Side-chain changes in a minibinder for a Strongyloidea guanylate cyclase

The target is a guanylate cyclase from Strongyloidea, possibly just one domain of it.

Target sequence: MDHMFNMLEDYTTTLELDVEERTKELQEEKKKADVLLCRMLPRQVAERLKLGQSVEPESFDSVTVFFSDVVKFTQLAARCTAFQVVNLLNDLYNGFDAIIEEHSVYKVESIGDGYLCVSGLPIRNGFTHIKEIAELSLTFRDFVDLFKIAPLPSERVQLRIGINTGVLIWCFLGAGCCGARLKFS

Starting binder: DLRRVIREIIDLAEDLYEENGGSVSFTLELDPDDIFIYIEVKDDDGDKVVVVYVLDDDDIIIRRV

Computed backbone of the complex, before any changes:
Amino acid sequence: MDHMFNMLEDYTTTLELDVEERTKELQEEKKKADVLLCRMLPRQVAERLKLGQSVEPESFDSVTVFFSDVVKFTQLAARCTAFQVVNLLNDLYNGFDAIIEEHSVYKVESIGDGYLCVSGLPIRNGFTHIKEIAELSLTFRDFVDLFKIAPLPSERVQLRIGINTGVLIWCFLGAGCCGARLKFS
Amino acid sequence: DLRRVIREIIDLAEDLYEENGGSVSFTLELDPDDIFIYIEVKDDDGDKVVVVYVLDDDDIIIRRV
């Protein structure tokens, strides 16, 4: 019996266990995205009802949600003045907003260092939402690789990006300014 | 090259989506130290047709059902 063959079987088994662990982490990331979207729905619904407007949810069977934040943002911000932090975020968001203008992507919200957008709504686009969000993620990483932090020229912005495809229930409150997910499959 | 790998996997998933109908589930996690990609293609009955995992740039696992 070849020792090399046994070593390959051991490597394969180890890889399969690592894949299993990563699959469980994937399920946890899907839950995080679902929680963020659920927070948006109650607020948007409440605002529309306060204005006396009807709320008509629409189900989207296939959308891709994108979320990003800045790795160790608190540590980076602690080395900046409050004015510098605001300018940093404004410049970062202006870059992100410009990028999504070239894609079929709907901006949901930016909160602190977090950026949330979705493709596949308000207009259903078949498989395109997966392609758009994947390209968006790569373009965001290219952008931040070149992004300069004025008060900290030796530092670079690094992103943590999460993407998830799923079913979304969305409530449009006027000119397409809100949405949320009520369940996740 | 991560960009090329992602594009090729998405092209494969699109081809399978068009051949089988049904649905595609796509999950991506990128940070400076970690890369995880999960693609699952299901037919109209909800049966899995293909599952693709990518762990770091060097490890790609494709499982057919």

All structures and binding outcomes here are computed predictions, not measurements.

1. The first mutant combines Arg3Tyr and Ile35Ala, and is expected to be a much weaker binder than the starting sequence, which remains the working design. Arg3, in the binder's first helix, rests against the target's Leu138 and forms a salt bridge with its Asp142. Tyrosine keeps the nonpolar contact but has no charge to pair. Position 35 has no steady contact with the target either way, so any cost there may come through the binder's own fold.

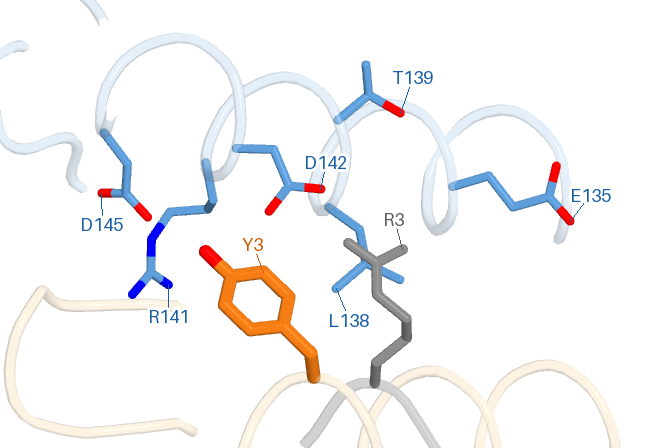
Arg3Tyr near target Leu138 and Asp142, with the old side chain in gray, the new one in orange and target residues in blue. Throughout, dashed lines are the polar contacts of just the one model drawn; only those that persist from model to model count as bonds in the text.

2. With Arg7Leu and Tyr17Leu, the predicted effect is strongly negative. In the working design, these helix residues supply a salt bridge to the target's Glu135 and a ring against its Phe127. Leucine offers neither charge nor ring, a plausible explanation, but the mutant cannot be placed reliably enough to read its contacts.

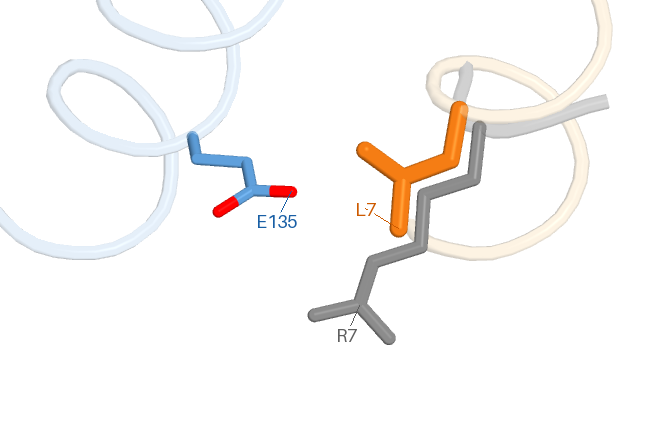
Arg7Leu beside target Glu135.

3. Glu29His and Asp31Glu together are expected to enhance affinity, and this mutant becomes the working design. Both sit on the binder's first strand, which pairs with a target strand through backbone hydrogen bonds. The binder's Glu29 only grazes target Ile161, whereas histidine lies against target Leu26 and Arg160. Glu31 reaches one carbon farther than aspartate and adds a salt bridge to that arginine. Either gain could account for the result.

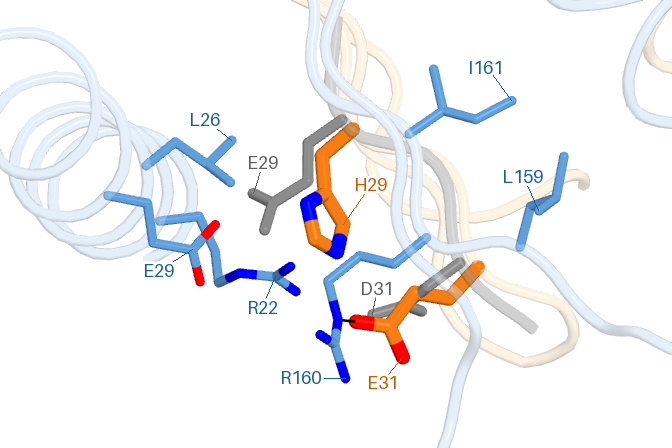
Glu29His and Asp31Glu with target Leu26, Arg160 and Ile161.

4. The mutant carrying Arg3Leu and His29Leu is predicted to bind far worse. Leu3 still meets the target's Leu138, but the salt bridge to its Asp142 is gone. Leu29 merely skims target Leu26 and Arg160, where histidine sits snugly. The binder's Glu31 also ends up near the like-charged Glu25 of the target.

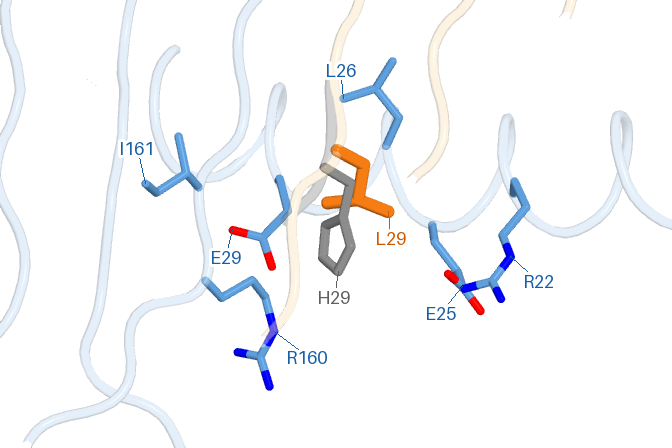
His29Leu near target Leu26 and Arg160.

5. Phe26Met with Leu28Met ranks higher, and both replacements enter the working design. These first-strand residues keep their backbone hydrogen bonds to target Thr165 and Ile163, respectively. Met26 holds on to the target's Ile130 and adds a hydrogen bond involving the backbone at Thr165, though it gives up phenylalanine's contacts with target Ala134 and Ile163. Met28 touches Ile163 as leucine does, and the binder's Ser25 now meets Thr165. Flexible methionines may let the paired strands settle together more comfortably.

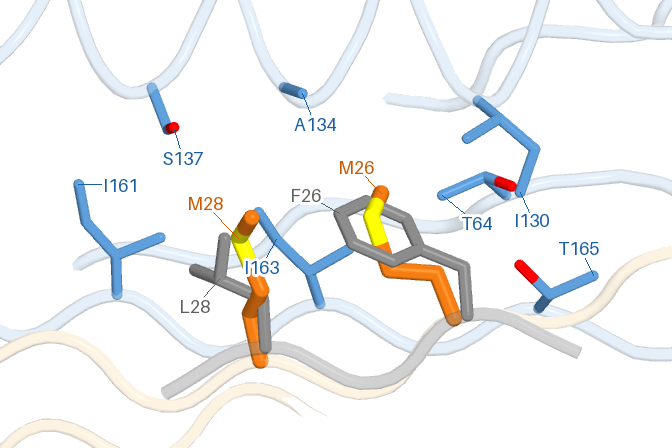
Phe26Met and Leu28Met among target Ile130, Ala134, Ile163 and Thr165.

6. Arg3Ile plus Tyr53Ser is expected to reduce affinity. Isoleucine, like tyrosine and leucine, preserves the contact with target Leu138 while losing the charge pair with target Asp142. On the binder's third strand, Ser53 still touches the target's Val19, but offers much less nonpolar surface than tyrosine. A new contact from the binder's Tyr38 to Val19 does not appear to compensate.

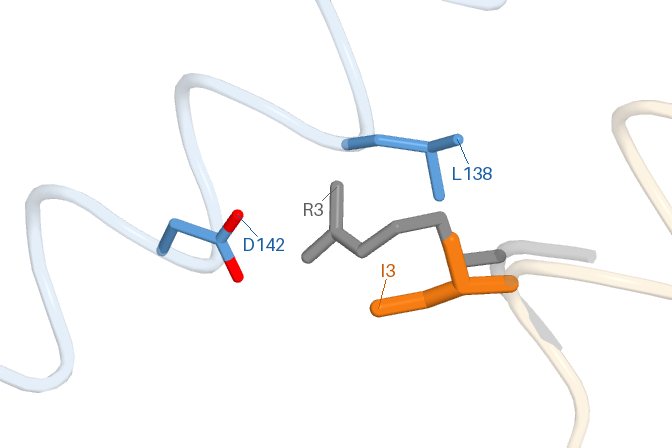
Arg3Ile beside target Leu138 and Asp142.

7. Pairing Glu14Gln with Met28Ile gives a mutant that ranks far lower. In the helix, neutral Gln14 stays against the target's Phe127 but loses both the salt bridge and the packing with its Lys131. Ile28 keeps methionine's contacts with target Ile163. The binder's Ile10 and Val24 also leave Phe127, so the lost charge pair may loosen this whole region, although isoleucine's branched shape could contribute.

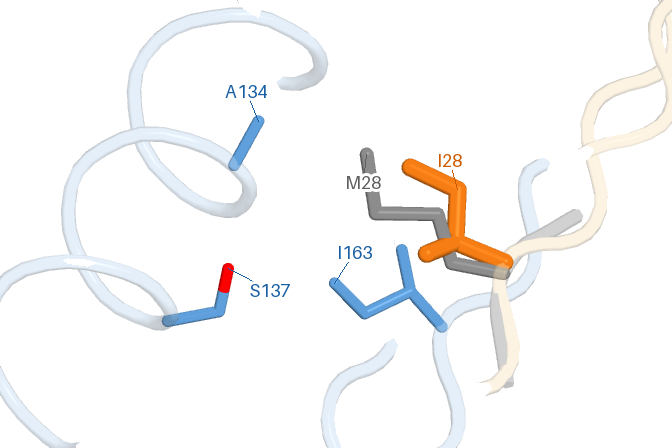
Met28Ile near target Ala134, Ser137 and Ile163.

8. Val24Leu and Ser25Phe, early in the first strand, have a negative predicted effect. Val24 nestles against the target's Phe127 and Ile130, while the longer leucine only brushes Ile130 and Thr165. Phe25 trades serine's contact with target Thr165 for one with target Phe184. The binder's Ile10 also loses Phe127, suggesting that the added bulk disturbs a close fit.

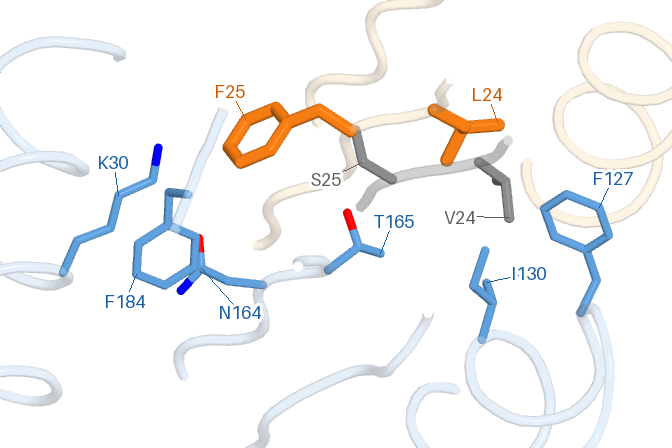
Val24Leu and Ser25Phe with target Phe127, Ile130, Thr165 and Phe184.

9. A mutant with Tyr17Val and Glu31Gln is expected to be a weaker binder. Tyr17 spans the target's Gly126 and Phe127, but the smaller valine reaches only Phe127. Gln31 remains against target Arg160 without the salt bridge. New charge pairs from the helix, Arg3 to target Glu135 and Asp11 to target Lys131, apparently fail to offset these losses.

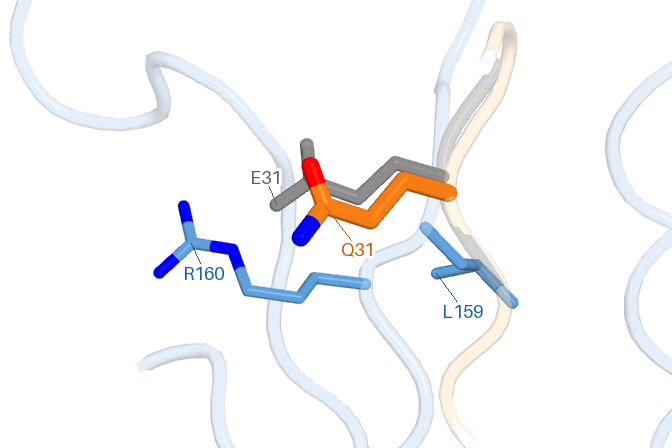
Glu31Gln beside target Leu159 and Arg160.

10. The combination of Arg7Tyr and Glu31Arg is predicted to bind worse. Tyr7 abandons the salt bridge with target Glu135 and leans on target Leu138. Arg31 finds a new partner in the target's Glu29, but places a positive charge beside its Arg160, which the binder's His29 no longer contacts. The original arrangement of charges seems to suit this surface better.

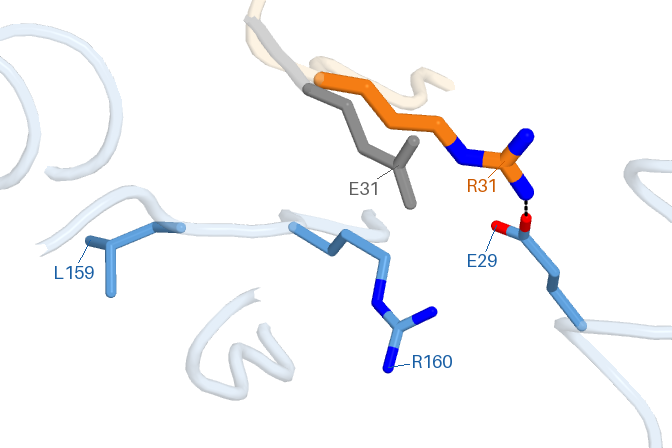
Glu31Arg with target Glu29, Leu159 and Arg160.

11. Tyr17Phe with Phe36Ile ranks lower than the working design. Without the hydroxyl, residue 17 retains target Phe127 but loses target Gly126, just as valine does. On the second strand, Ile36 meets the same helical target residues as phenylalanine, Arg22 and Leu26. The contacts change too little to explain the result clearly, though a broad ring may cover that helix better.

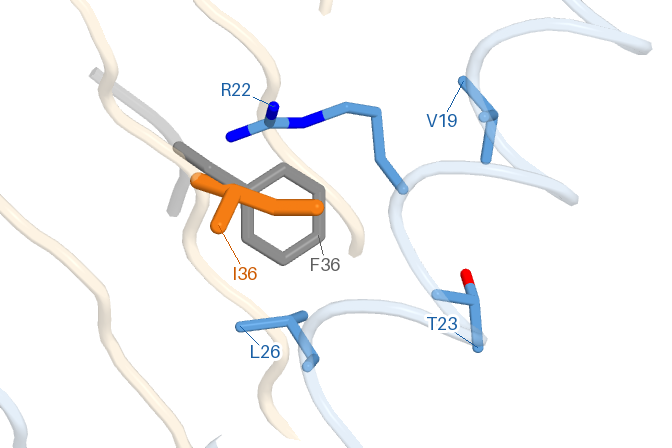
Phe36Ile against target Val19, Arg22, Thr23 and Leu26.

12. Thr27Asn and Pro32Ile are expected to make a stronger binder, and both are carried into the working design. In the first strand, Thr27 hardly reaches target Ile163 and Asn164, whereas asparagine settles against target Leu26. In the following loop, isoleucine swaps proline's contact with target Gln158 for glancing ones with Gln158 and Arg141. Elsewhere, the binder's Leu2, Glu31 and Tyr38 pick up target Arg141, Val71 and Val19, respectively. The benefit may therefore come from a wider adjustment in fit.

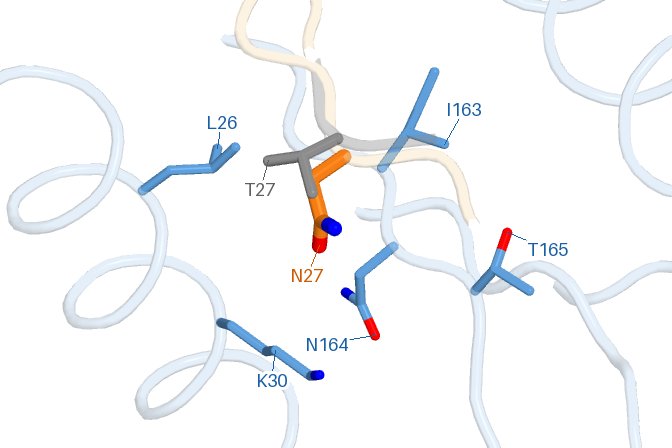
Thr27Asn near target Leu26, Ile163 and Asn164.

13. For Arg3Pro with Ile10Leu, the predicted effect is negative. Pro3 touches target Leu138 but cannot pair with target Asp142, and its neighbor Leu2 loses target Arg141. Ile10 fits against the target's Phe127, Lys131 and Ala134, which leucine only skims. Since the two side chains are isomers, shape seems to matter here as well as hydrophobicity.

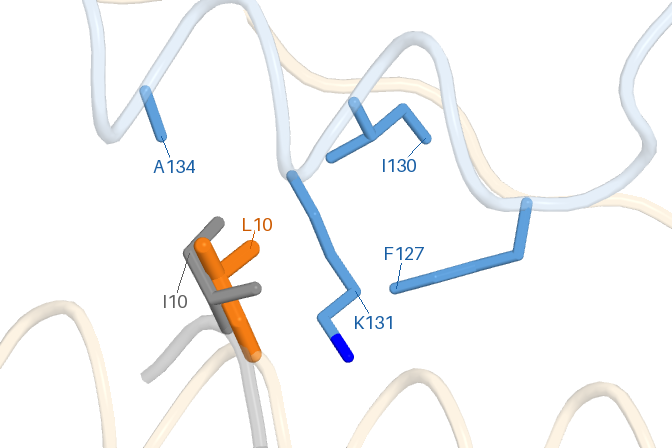
Ile10Leu facing target Phe127, Ile130, Lys131 and Ala134.

14. Leu30Ile together with Lys42Thr is expected to reduce affinity sharply. Ile30 keeps the first strand's backbone hydrogen bond to target Ile161 and adds a contact with target Arg141. Position 42, on the second strand, has no lasting target contact with either side chain. The contacts do not explain this large drop.

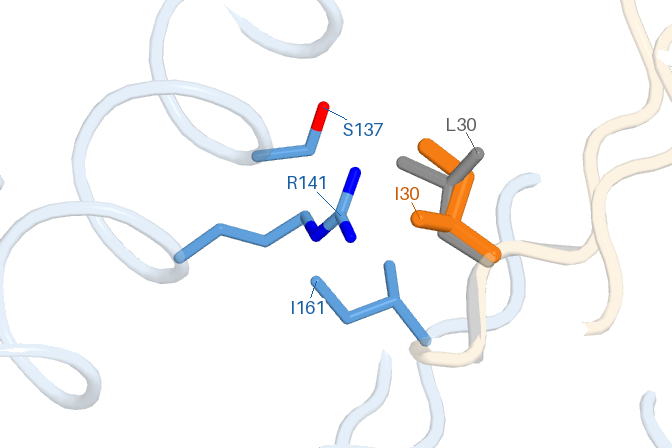
Leu30Ile with target Ser137, Arg141 and Ile161.

15. Ile6Val combined with Leu30Ile is predicted to bind worse. In the helix, Val6 still meets the target's Leu138, though with one carbon fewer to bury. Ile30 again keeps the backbone bond to target Ile161 and touches target Arg141. Either the smaller valine or the branching next to the backbone at position 30 might impair the fit.

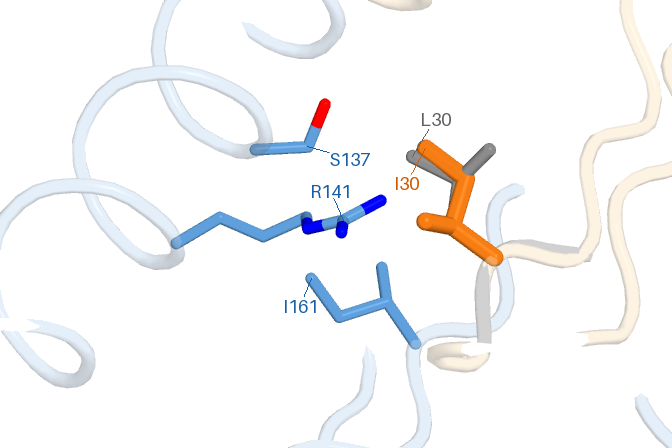
Leu30Ile near target Ser137, Arg141 and Ile161.

16. With Val24Glu and Phe36Leu, the mutant is expected to be a far weaker binder. No dependable bound arrangement emerges, so only the old contacts offer clues. Val24 sits against the target's nonpolar Phe127 and Ile130, where a carboxylate would probably be costly to bury. Phe36 covers target Val19, Arg22 and Leu26, a surface that leucine may fill less well.

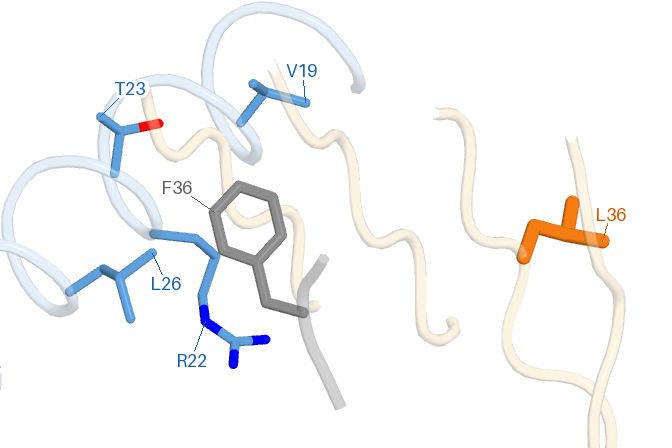
Phe36Leu near target Val19, Arg22, Thr23 and Leu26, with the mutant laid onto the working design's pose.

17. Leu30Ile alongside Ile32Gly ranks lower. Ile30 once more holds target Ile161 through its backbone and touches target Arg141. Gly32 replaces isoleucine's light contacts with a backbone hydrogen bond to that arginine, but may make the loop too flexible. The binder's Tyr38 loses target Val19, while its Leu55 and Asp59 gain target Leu15 and Tyr11. Every mutant containing Leu30Ile ranks lower, which casts suspicion on it, although it is never tried alone.

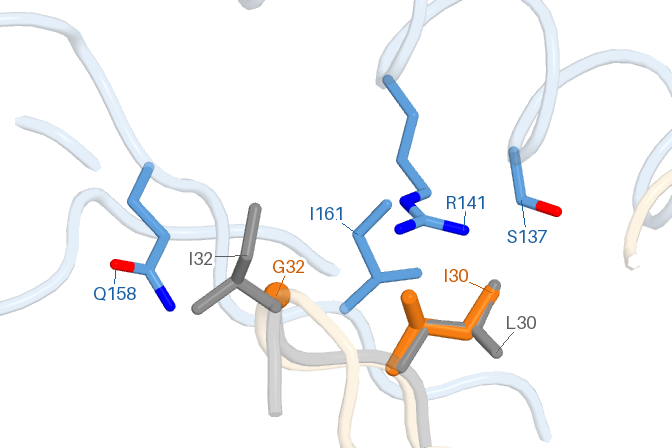
Leu30Ile and Ile32Gly with target Arg141, Gln158 and Ile161.

The best design overall is mutant 12, which carries Phe26Met, Thr27Asn, Leu28Met, Glu29His, Asp31Glu and Pro32Ile. It is predicted to bind far better than the start, with a confidently modelled interface.

Final binder: DLRRVIREIIDLAEDLYEENGGSVSMNMHLEIDDIFIYIEVKDDDGDKVVVVYVLDDDDIIIRRV

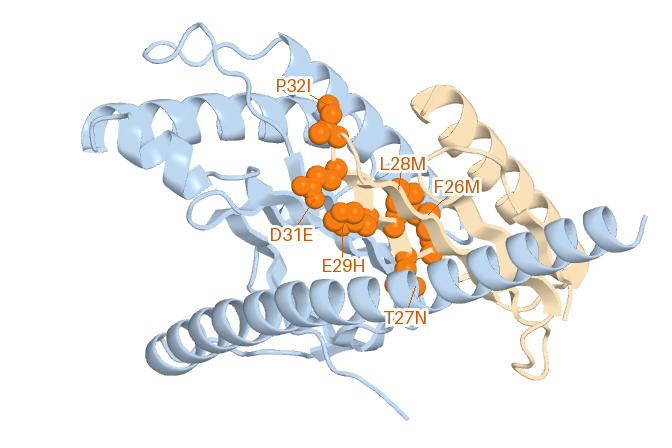
The final complex, with the target in pale blue, the binder in pale orange and side chains that differ from the start as orange spheres.

So what does this target want? Because the replacements come in pairs, single-position preferences are inferences. Along the binder's helix, the predictions favor complementary charges: Arg3 for target Asp142, Arg7 for target Glu135 and Glu14 for target Lys131. They also favor Ile6 against target Leu138, and Ile10, Tyr17 and the nearby strand's compact Val24 around target Phe127.

On the first strand, the predictions favor backbone pairing from positions 26, 28 and 30 to target Thr165, Ile163 and Ile161, with methionine at 26 and 28 and leucine at 30. Asn27 suits target Leu26, while His29 and an acidic Glu31 suit target Arg160, although the Glu31 salt bridge is not evident in the final model. Isoleucine is the preferred loop residue at 32. Farther across the sheet, the aromatic Phe36, Tyr38 and Tyr53 cover the target helix around Val19.

The predictions argue against neutralizing the helix's salt bridges, removing or reversing the charge at 31, adding bulk or charge at 24, and trimming the side chains at 17, 36 or 53. Even swaps between leucine and isoleucine at 10 and 30 call for caution, and an extra contact is no guarantee of better predicted binding.